Interviewer: The target is the flagellar protein FliT from Bacillota, possibly one domain of it.
Target sequence: MENEKVEYLINMINDMDIKDKLRLAICMSQSKWSGLIYNTKENYEKFDAMLKEVDEEYRTTLINFAKYKLVMFAMAKLMEMETTEQNKVALYLFNSIN
Starting antibody, heavy chain and light chain: VH: QVQLQESGPGLVKPSETLSLTCTVSGGSIISRFFYWGWIRQPPGKGLEWIGSIYYNGITNYNPSLKSRVTISVDTSKNQFSLKMNSMTAADTAVYYCARQVQLFSEDPDLVFLSYFNYWGQGTLVTVSS VL: QSALTQPPSVSGAPGQRVAISCTGSSADIIKLSGAHWYQQLPRTAPKLLIYGNNKRASGVPDRFSGSQSGTSASLVITGLQPEDEADYFCQSFDVLLNADVFGTGTKVTVL

This is the structural model for those sequences.
Amino acid sequence: MENEKVEYLINMINDMDIKDKLRLAICMSQSKWSGLIYNTKENYEKFDAMLKEVDEEYRTTLINFAKYKLVMFAMAKLMEMETTEQNKVALYLFNSIN
Amino acid sequence: QVQLQESGPGLVKPSETLSLTCTVSGGSIISRFFYWGWIRQPPGKGLEWIGSIYYNGITNYNPSLKSRVTISVDTSKNQFSLKMNSMTAADTAVYYCARQVQLFSEDPDLVFLSYFNYWGQGTLVTVSS
Amino acid sequence: QSALTQPPSVSGAPGQRVAISCTGSSADIIKLSGAHWYQQLPRTAPKLLIYGNNKRASGVPDRFSGSQSGTSASLVITGLQPEDEADYFCQSFDVLLNADVFGTGTKVTVL
Repeated sequence: MENEKVEYLINMINDMDIKDKLRLAICMSQSKWSGLIYNTKENYEKFDAMLKEVDEEYRTTLINFAKYKLVMFAMAKLMEMETTEQNKVALYLFNSIN
Repeated sequence: QVQLQESGPGLVKPSETLSLTCTVSGGSIISRFFYWGWIRQPPGKGLEWIGSIYYNGITNYNPSLKSRVTISVDTSKNQFSLKMNSMTAADTAVYYCARQVQLFSEDPDLVFLSYFNYWGQGTLVTVSS
Repeated sequence: QSALTQPPSVSGAPGQRVAISCTGSSADIIKLSGAHWYQQLPRTAPKLLIYGNNKRASGVPDRFSGSQSGTSASLVITGLQPEDEADYFCQSFDVLLNADVFGTGTKVTVL
């Protein structure tokens, strides 16, 4: 019943420390699919140029992408998944936090 | 500079619904970075967070108030609003709207920052028969 | 039952140092989310002083400073001035409840 997408996310979550797990849980619990995780598939070469040309609001968002890449990438993958698959990942995540 | 202004009735009868609006000026309510919150303060007492909204309509509510609170946004008017049902004397307070910053901290020891960097002047709402 | 507890009042003479503590009902509130501090002058809205434990908001004098030690946060006012007489609130985020929480408030009196 579990597919490769769910297993991939579970393996990513297992590589997270507790604080990154909590950050991912905040993103999922607040349904914050837009402002925090948009454009997580940007590569690193473009990131520096974007910082020079954005206002303070976007600069903070882009720094979060650079600093918390595993969390942002996991959220981007979750956005590609069906709701039932997302729920399986969420259940795993919250159980792994304790 | 961003400015927030509360508007609505100053007097509400018991059991009725409070309706307040916050008008944002000097900046757009449409922001990927900012949230928009309601906080209240009973006279001579402390502050209580009521709830917050993102411009796309996603809300987060104080669990103790959630059953009777609705926050909404009207991006075309650059406004967000508070409705609170079943008002009682205990709900008499100054009601503030505020701009909220929510982000992952640059300090990796901290998980999440959430704070209110601009506040409206507040509006007193009295619940009286 | 407030999630963040502060002393009800502190006082000092002009030029002195006062400190205000903020302690979470759960050890993890301040530890995970730090503290932010607000000044509320009489009959005015709160104004952000300190965010992220120790960063001063724009225009805040450097006699205001903040810190976090383990499960508690502290606001320090040095060189106390008469205009510092106000109410001060800490604020944080309870990650497990997904909720913003305010402290009980502290009245600073300048003698």
Every verdict on binding here, like every structure, is computed from a modelled interface and not measured. Residues are numbered sequentially along each chain. The first mutant carries heavy-chain Ser31Thr + Phe33Met + Asp107Ser. What do the old residues touch, and what happens?

Designer: Not much. Ser31 has no lasting contact, Phe33 grazes the target's Thr61, and Asp107 grazes its Tyr68. The mutant is expected to be a weaker binder, so the starting antibody remains the working design. The model can't place the mutant reliably, so there are no new contacts to read, and the slight old ones don't explain the drop.

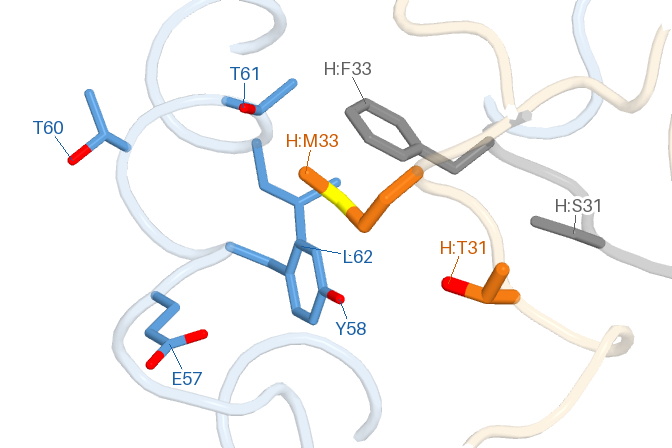
Heavy-chain Phe33Met and Ser31Thr near the target's Glu57, Tyr58, Thr60, Thr61 and Leu62, with old side chains gray, new ones orange and target residues blue. In every panel, a dashed line is a polar contact in that particular model; the text counts only contacts that most of the models share.

Interviewer: Next is heavy-chain Ser31Arg + Phe33Asn + Phe112Lys. What is at stake?

Designer: Mainly Phe112, in the third heavy-chain loop, which packs against the target's Ile26. Ser31 and Phe33 are the same lightly engaged pair as before. This one, too, is predicted to bind more weakly, and it is dropped. Its pose is unreliable. A charged lysine is probably a poor match for greasy Ile26, though three edits arrive together.

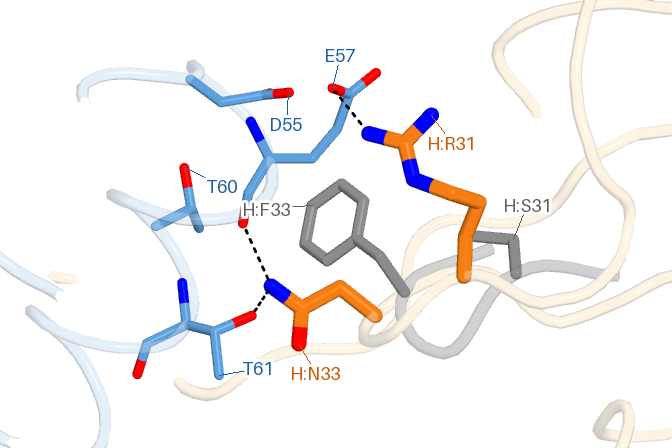
Heavy-chain Phe33Asn and Ser31Arg near the target's Asp55, Glu57, Thr60 and Thr61.

Interviewer: Now heavy-chain Tyr115Trp + light-chain Ala57Pro. Do those positions touch anything?

Designer: Neither has a steady contact with the target. The mutant is expected to bind about as well as the working design, which stays in place. Trp115 now packs on the target's Tyr58, while Pro57 only grazes Glu57. The whole pose shifts, though: heavy-chain Phe104 gains Phe65 but loses Asn64, and Leu103 loses Thr60. Gains and losses may simply cancel.

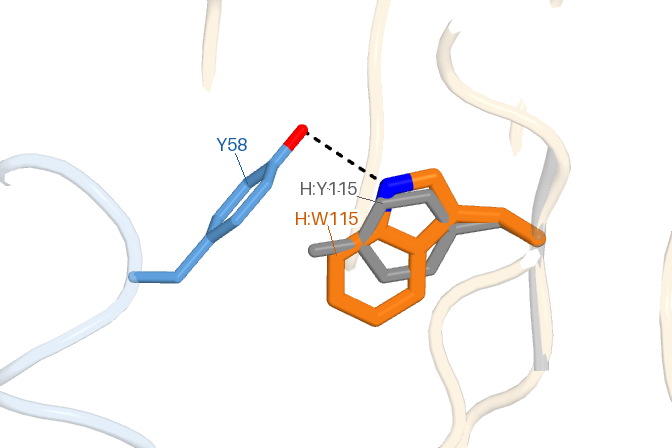
Heavy-chain Tyr115Trp near the target's Tyr58, with the old binder laid onto the new pose.

Interviewer: Then heavy-chain Phe34Tyr + light-chain Leu96Phe. What do the old side chains do?

Designer: Phe34 packs on the target's Glu57, and light-chain Leu96 only just reaches Leu22. With both edits, the mutant is expected to be a stronger binder, and it becomes the working design. Tyr34 still packs on Glu57 and adds a hydrogen bond to it; Phe96 packs on Leu22 and Ile97. A likely reason is that tyrosine's hydroxyl suits an acidic neighbor and a larger aromatic ring suits a greasy one, but the edits can't be credited separately.

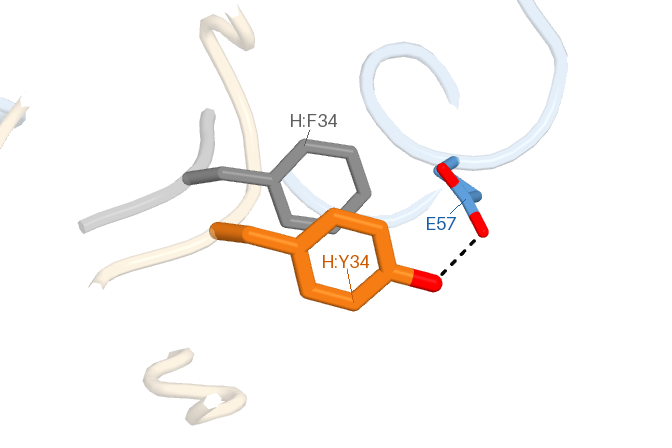
Heavy-chain Phe34Tyr near the target's Glu57.

Interviewer: On that new base, try heavy-chain Ile58Asn + light-chain Leu32Tyr + light-chain Ala57Pro.

Designer: Ile58 packs on the target's Ser31, light-chain Leu32 packs on Lys19, and Ala57 is idle. A weaker binder is the prediction, and the edits are not kept. Asn58 hardly meets Ser31, Tyr32 moves its packing to Leu22, and Pro57 stays idle. These modest changes don't clearly account for the result.

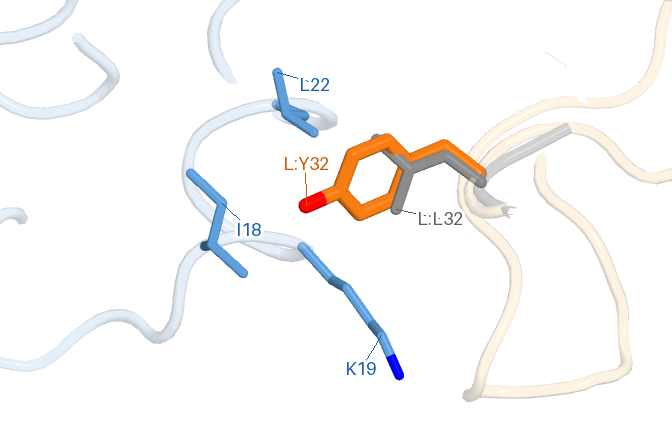
Light-chain Leu32Tyr near the target's Ile18, Lys19 and Leu22.

Interviewer: What about heavy-chain Gln102Ser + Glu106Asp?

Designer: Both old residues hold the target through their backbones, Gln102 to Lys32 and Glu106 to Lys67. The computed verdict is again weaker binding, and the working design stands. The pose shifts: Ser102 hydrogen-bonds to Gln30, Asp106 packs on Asn64, and both backbone bonds disappear. Losing those two anchors may be the cost, whichever edit sets it off.

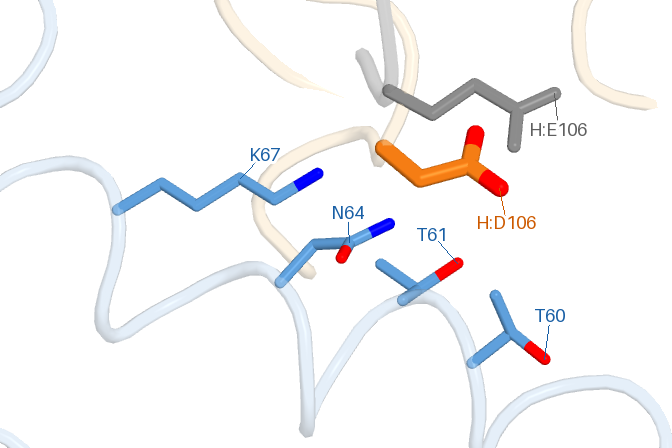
Heavy-chain Glu106Asp near the target's Thr60, Thr61, Asn64 and Lys67.

Interviewer: Next, heavy-chain Asn56Ser + Ser105Arg + light-chain Phe93Val. Which of these matter beforehand?

Designer: Asn56 hydrogen-bonds to the target's Ser31, and Ser105 makes a backbone hydrogen bond to Tyr68. Light-chain Phe93 merely brushes Gln30. The mutant is expected to be a much weaker binder, so nothing carries forward. No dependable pose emerges. Arginine's bulk and charge in place of a small serine could be hard to accommodate, but nothing isolates that edit.

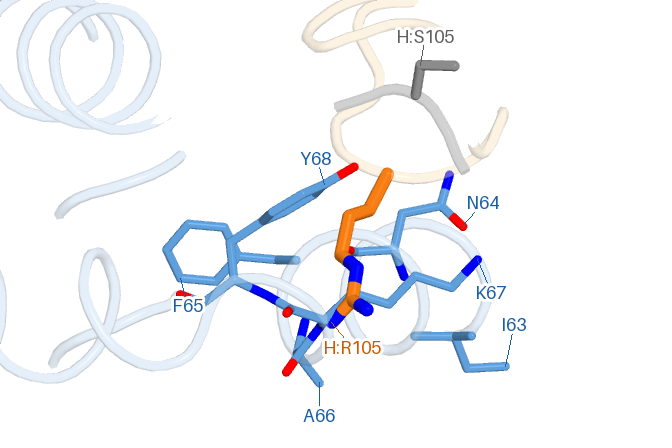
Heavy-chain Ser105Arg near the target's Ile63, Asn64, Phe65, Ala66, Lys67 and Tyr68, with the mutant laid onto the earlier pose.

Interviewer: Gln102Ser returns in the heavy chain, this time with light-chain Ala57Pro. Does the new partner help?

Designer: Gln102 still starts with its backbone bond to the target's Lys32, and Ala57 with nothing. The pair is predicted to bind more weakly than the working design, which is kept. Ser102 now just skims Lys32 and Trp33, and heavy-chain Tyr34 loses its hydrogen bond to Glu57. The weakened hold on Lys32 is a plausible cause.

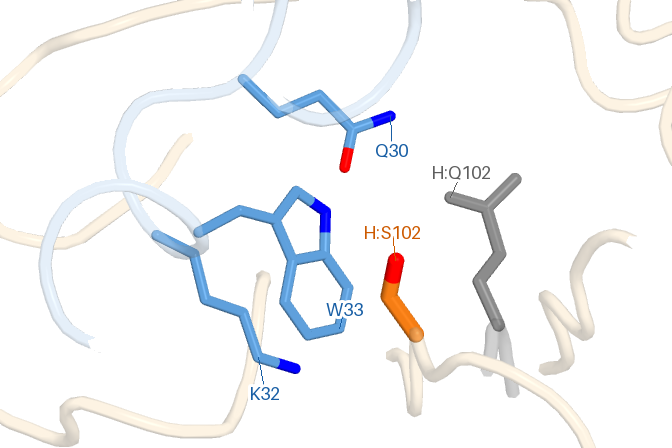
Heavy-chain Gln102Ser near the target's Gln30, Lys32 and Trp33.

Interviewer: Then heavy-chain Phe33Ser + Ile58Phe + Gln102Ser. What is Phe33 doing by now?

Designer: More than at the start. It packs on the target's Glu57 and Thr61 and makes a backbone hydrogen bond to Lys32. Ile58 packs on Ser31, and Gln102 has its backbone bond to Lys32. Weaker binding is expected, and the working design is unchanged. Ser33's side chain bonds to the backbone of Glu57, Phe58 still packs on Ser31, and Ser102 keeps the Lys32 bond. The likeliest loss is Phe33's aromatic packing, which serine is too small to replace.

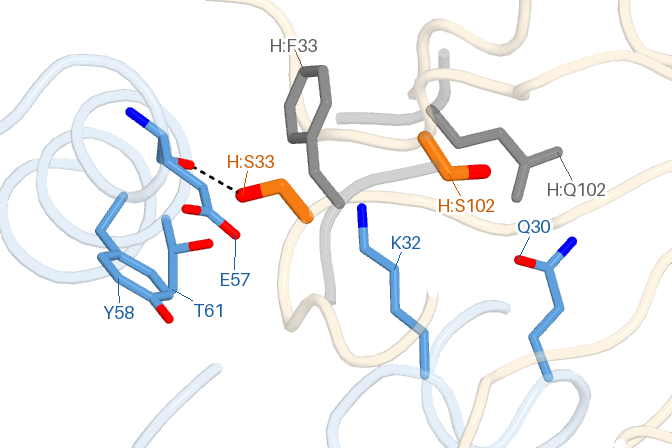
Heavy-chain Phe33Ser and Gln102Ser near the target's Gln30, Lys32, Glu57, Tyr58 and Thr61.

Interviewer: Phe33Ser again in the heavy chain, now with light-chain Phe96Leu?

Designer: Phe33 has the contacts I just described, and light-chain Phe96 packs on the target's Leu22 and Ile97. This mutant also comes out as a weaker binder by prediction, and it is set aside. Ser33 keeps the backbone bond to Lys32 and its side chain bonds to the backbone of Tyr58, but Leu96 only grazes Leu22 and Ile97. Both edits give up aromatic packing, which probably hurts.

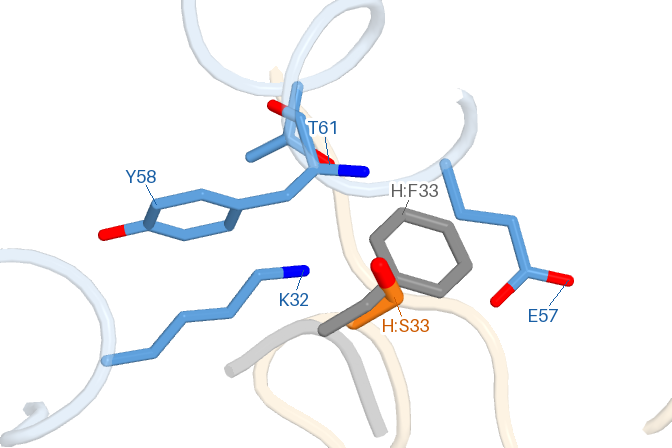
Heavy-chain Phe33Ser near the target's Lys32, Glu57, Tyr58 and Thr61.

Interviewer: Heavy-chain Asp107Glu + Phe112Leu looks conservative. Is it?

Designer: Asp107 lightly touches the target's Tyr68, while Phe112 packs on Ile26 and Trp33. Yet the mutant is expected to be a much weaker binder, and the working design holds. The model finds no trustworthy pose. Leucine is greasy but lacks the aromatic ring facing Trp33, which may matter; Asp107Glu can't be ruled out.

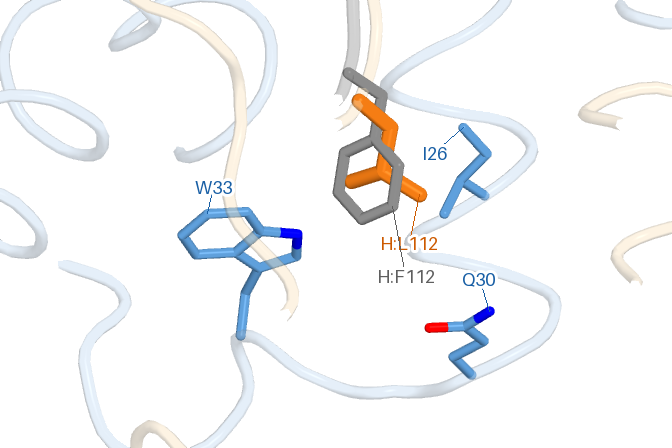
Heavy-chain Phe112Leu near the target's Ile26, Gln30 and Trp33.

Interviewer: And heavy-chain Arg32Met + Tyr34Gln?

Designer: Arg32 forms a salt bridge with the target's Asp55 and packs on Tyr58. Tyr34 packs on Glu57 and hydrogen-bonds to it. Much weaker binding is predicted, and neither edit is adopted. With no reliable pose, the contacts can't show which change matters more.

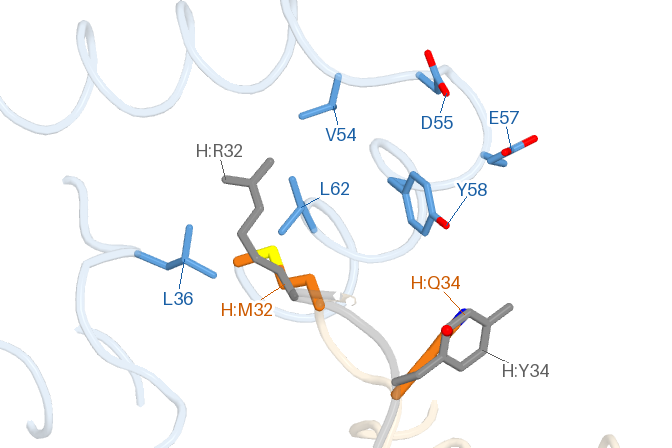
Heavy-chain Arg32Met and Tyr34Gln near the target's Leu36, Val54, Asp55, Glu57, Tyr58 and Leu62.

Interviewer: Now heavy-chain Tyr54Gln + light-chain Val95Tyr.

Designer: Tyr54 packs on the target's Lys32, and light-chain Val95 packs on Leu22. The prediction is a much weaker binder, so the working design stays. Again the pose can't be trusted. Tyrosine may be too bulky for valine's place, or the loss of Tyr54 may count; the two are not separated.

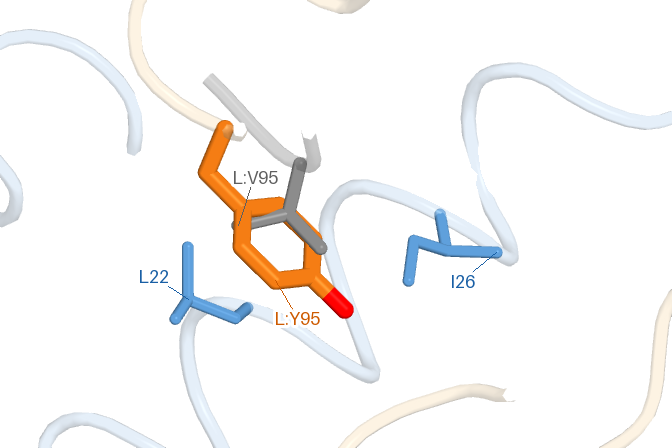
Light-chain Val95Tyr near the target's Leu22 and Ile26.

Interviewer: Val95 changes again, to aspartate: heavy-chain Ile58Tyr + light-chain Val95Asp.

Designer: Ile58 packs on the target's Ser31 and Val95 on Leu22, as before. Here too the mutant is expected to bind much more weakly, and it goes no further. It has no dependable pose. A negative charge beside greasy Leu22 is a likely problem, though Ile58Tyr may share the blame.

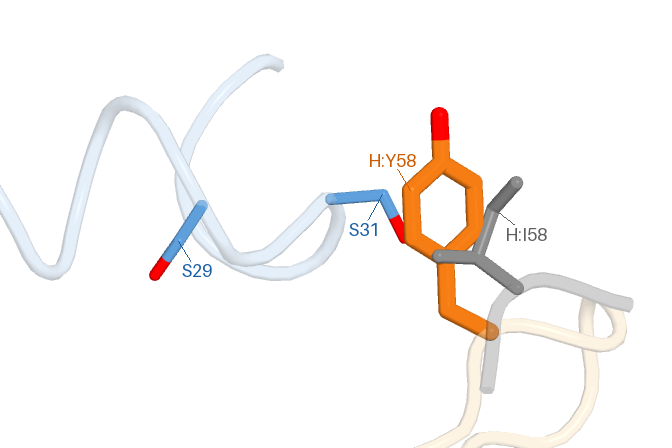
Heavy-chain Ile58Tyr near the target's Ser29 and Ser31.

Interviewer: Heavy-chain Arg32Tyr + Phe104Val next. What does Phe104 hold?

Designer: A great deal. It packs on the target's Arg23, Ile26, Cys27, Trp33, Phe65 and Tyr68, with a backbone hydrogen bond to Asn64. Arg32 has its salt bridge to Asp55. A much weaker binder is predicted, and the working design survives. The pose is unreliable; valine is probably too small to fill phenylalanine's place, though Arg32 changes as well.

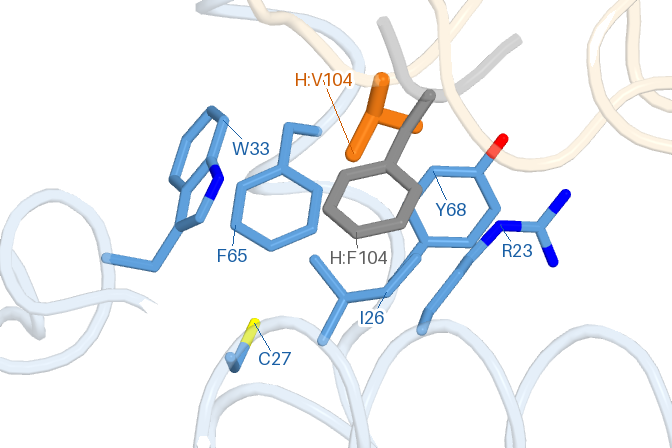
Heavy-chain Phe104Val near the target's Arg23, Ile26, Cys27, Trp33, Phe65 and Tyr68.

Interviewer: Arg32 becomes leucine this time: heavy-chain Arg32Leu + Tyr115Trp + light-chain Leu32Tyr. That gives up the salt bridge, doesn't it?

Designer: It does, along with the packing on Tyr58. Tyr115 touches nothing steadily, and light-chain Leu32 packs on the target's Lys19. Even so, the mutant is expected to be a much stronger binder, and it becomes the working design. Heavy-chain Leu32 packs on Ala49 and Met50 and makes a backbone hydrogen bond to Glu53. Trp115 packs on Tyr58, and light-chain Tyr32 on Lys19 and Leu22. Added greasy and aromatic packing probably outweighs the lost salt bridge, but the three edits share the credit.

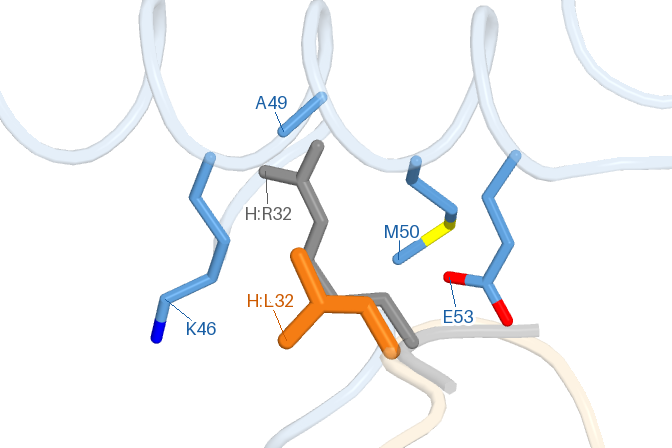
Heavy-chain Arg32Leu near the target's Lys46, Ala49, Met50 and Glu53, with the old binder laid onto the new pose.

Interviewer: On this base, heavy-chain Ile58Asn + Glu106Asp. Both edits have appeared before, in separate mutants.

Designer: Ile58 now barely meets the target's Ser31. Glu106 hydrogen-bonds to Thr61, packs on Thr61 and Asn64, and keeps its backbone bond to Lys67. Together the edits are expected to give a stronger binder, and they are carried forward. Asn58 hydrogen-bonds to Ser31; Asp106 bonds to both Thr61 and Asn64 and keeps the rest. Polar side chains facing polar neighbors likely help, with the credit again shared.

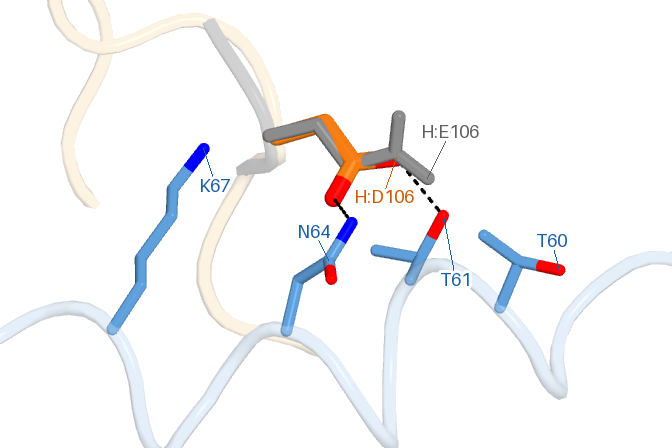
Heavy-chain Glu106Asp near the target's Thr60, Thr61, Asn64 and Lys67.

Interviewer: And heavy-chain Gln102Ser + light-chain Ala57Pro, repeated on this base?

Designer: Gln102 has its backbone bond to the target's Lys32, and Ala57 is still idle. This time the mutant is expected to bind about equally well, so the working design is retained. Ser102 keeps the backbone bond and adds another hydrogen bond to Lys32, while Asp106 stops packing on Asn64 and Asn117 loses its bond to Tyr58. The changes seem to offset one another.

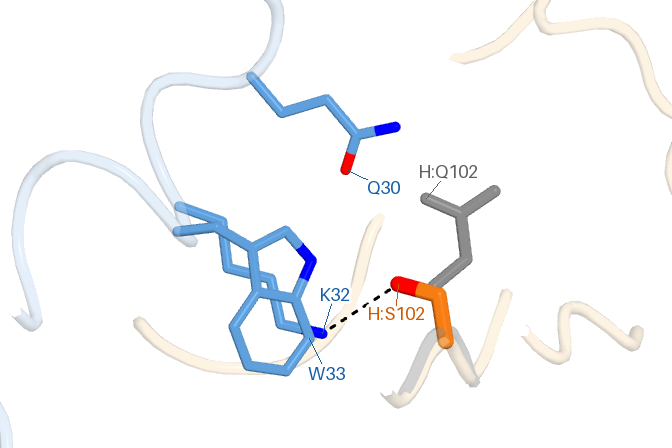
Heavy-chain Gln102Ser near the target's Gln30, Lys32 and Trp33.

Interviewer: So which design ends up on top?

Designer: The one with Ile58Asn + Glu106Asp added. From the start, it has heavy-chain Arg32Leu + Phe34Tyr + Ile58Asn + Glu106Asp + Tyr115Trp and light-chain Leu32Tyr + Leu96Phe. It is predicted to be a much stronger binder than the starting antibody.
Final design, heavy chain and light chain: VH: QVQLQESGPGLVKPSETLSLTCTVSGGSIISLFYYWGWIRQPPGKGLEWIGSIYYNGNTNYNPSLKSRVTISVDTSKNQFSLKMNSMTAADTAVYYCARQVQLFSDDPDLVFLSWFNYWGQGTLVTVSS VL: QSALTQPPSVSGAPGQRVAISCTGSSADIIKYSGAHWYQQLPRTAPKLLIYGNNKRASGVPDRFSGSQSGTSASLVITGLQPEDEADYFCQSFDVFLNADVFGTGTKVTVL

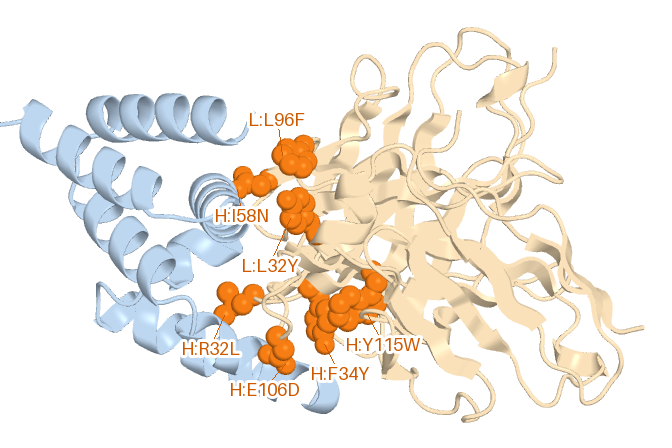
The whole final complex, with the target pale blue, the binder pale orange and the side chains that differ from the start shown as orange spheres.

Interviewer: What does this target want from a binder?

Designer: The predictions favor a third heavy-chain loop that puts aromatic side chains on the greasy patch around the target's Ile26 and Trp33. Phe104 and Phe112 do this, and every mutant replacing either is expected to bind more weakly, though always with other edits present. Phe33 looks similar: methionine, asparagine and serine all appear in weaker mutants.

Interviewer: And around that core?

Designer: At heavy-chain 32, leucine is favored beside Ala49 and Met50, while methionine and tyrosine sit in much weaker mutants, tested on an earlier base. Trp115 suits Tyr58. In the light chain, a small greasy Val95 and an aromatic Phe96 suit Leu22. Polar Asn58 and Asp106 suit Ser31 and the Thr61–Asn64 pair, but only on the later base; each also appears in a weaker mutant earlier. Position 102 tolerates serine only there, where the bonds to Lys32 hold. Asp109, never varied, forms a salt bridge with Lys19.

Interviewer: What should a designer avoid?

Designer: The predictions speak against charge facing Ile26 or Leu22, against shrinking the core aromatics, and against bulk at light-chain 95. Arginine at heavy-chain 105 also looks risky. Since no edit is tested alone, these are leanings, not rules.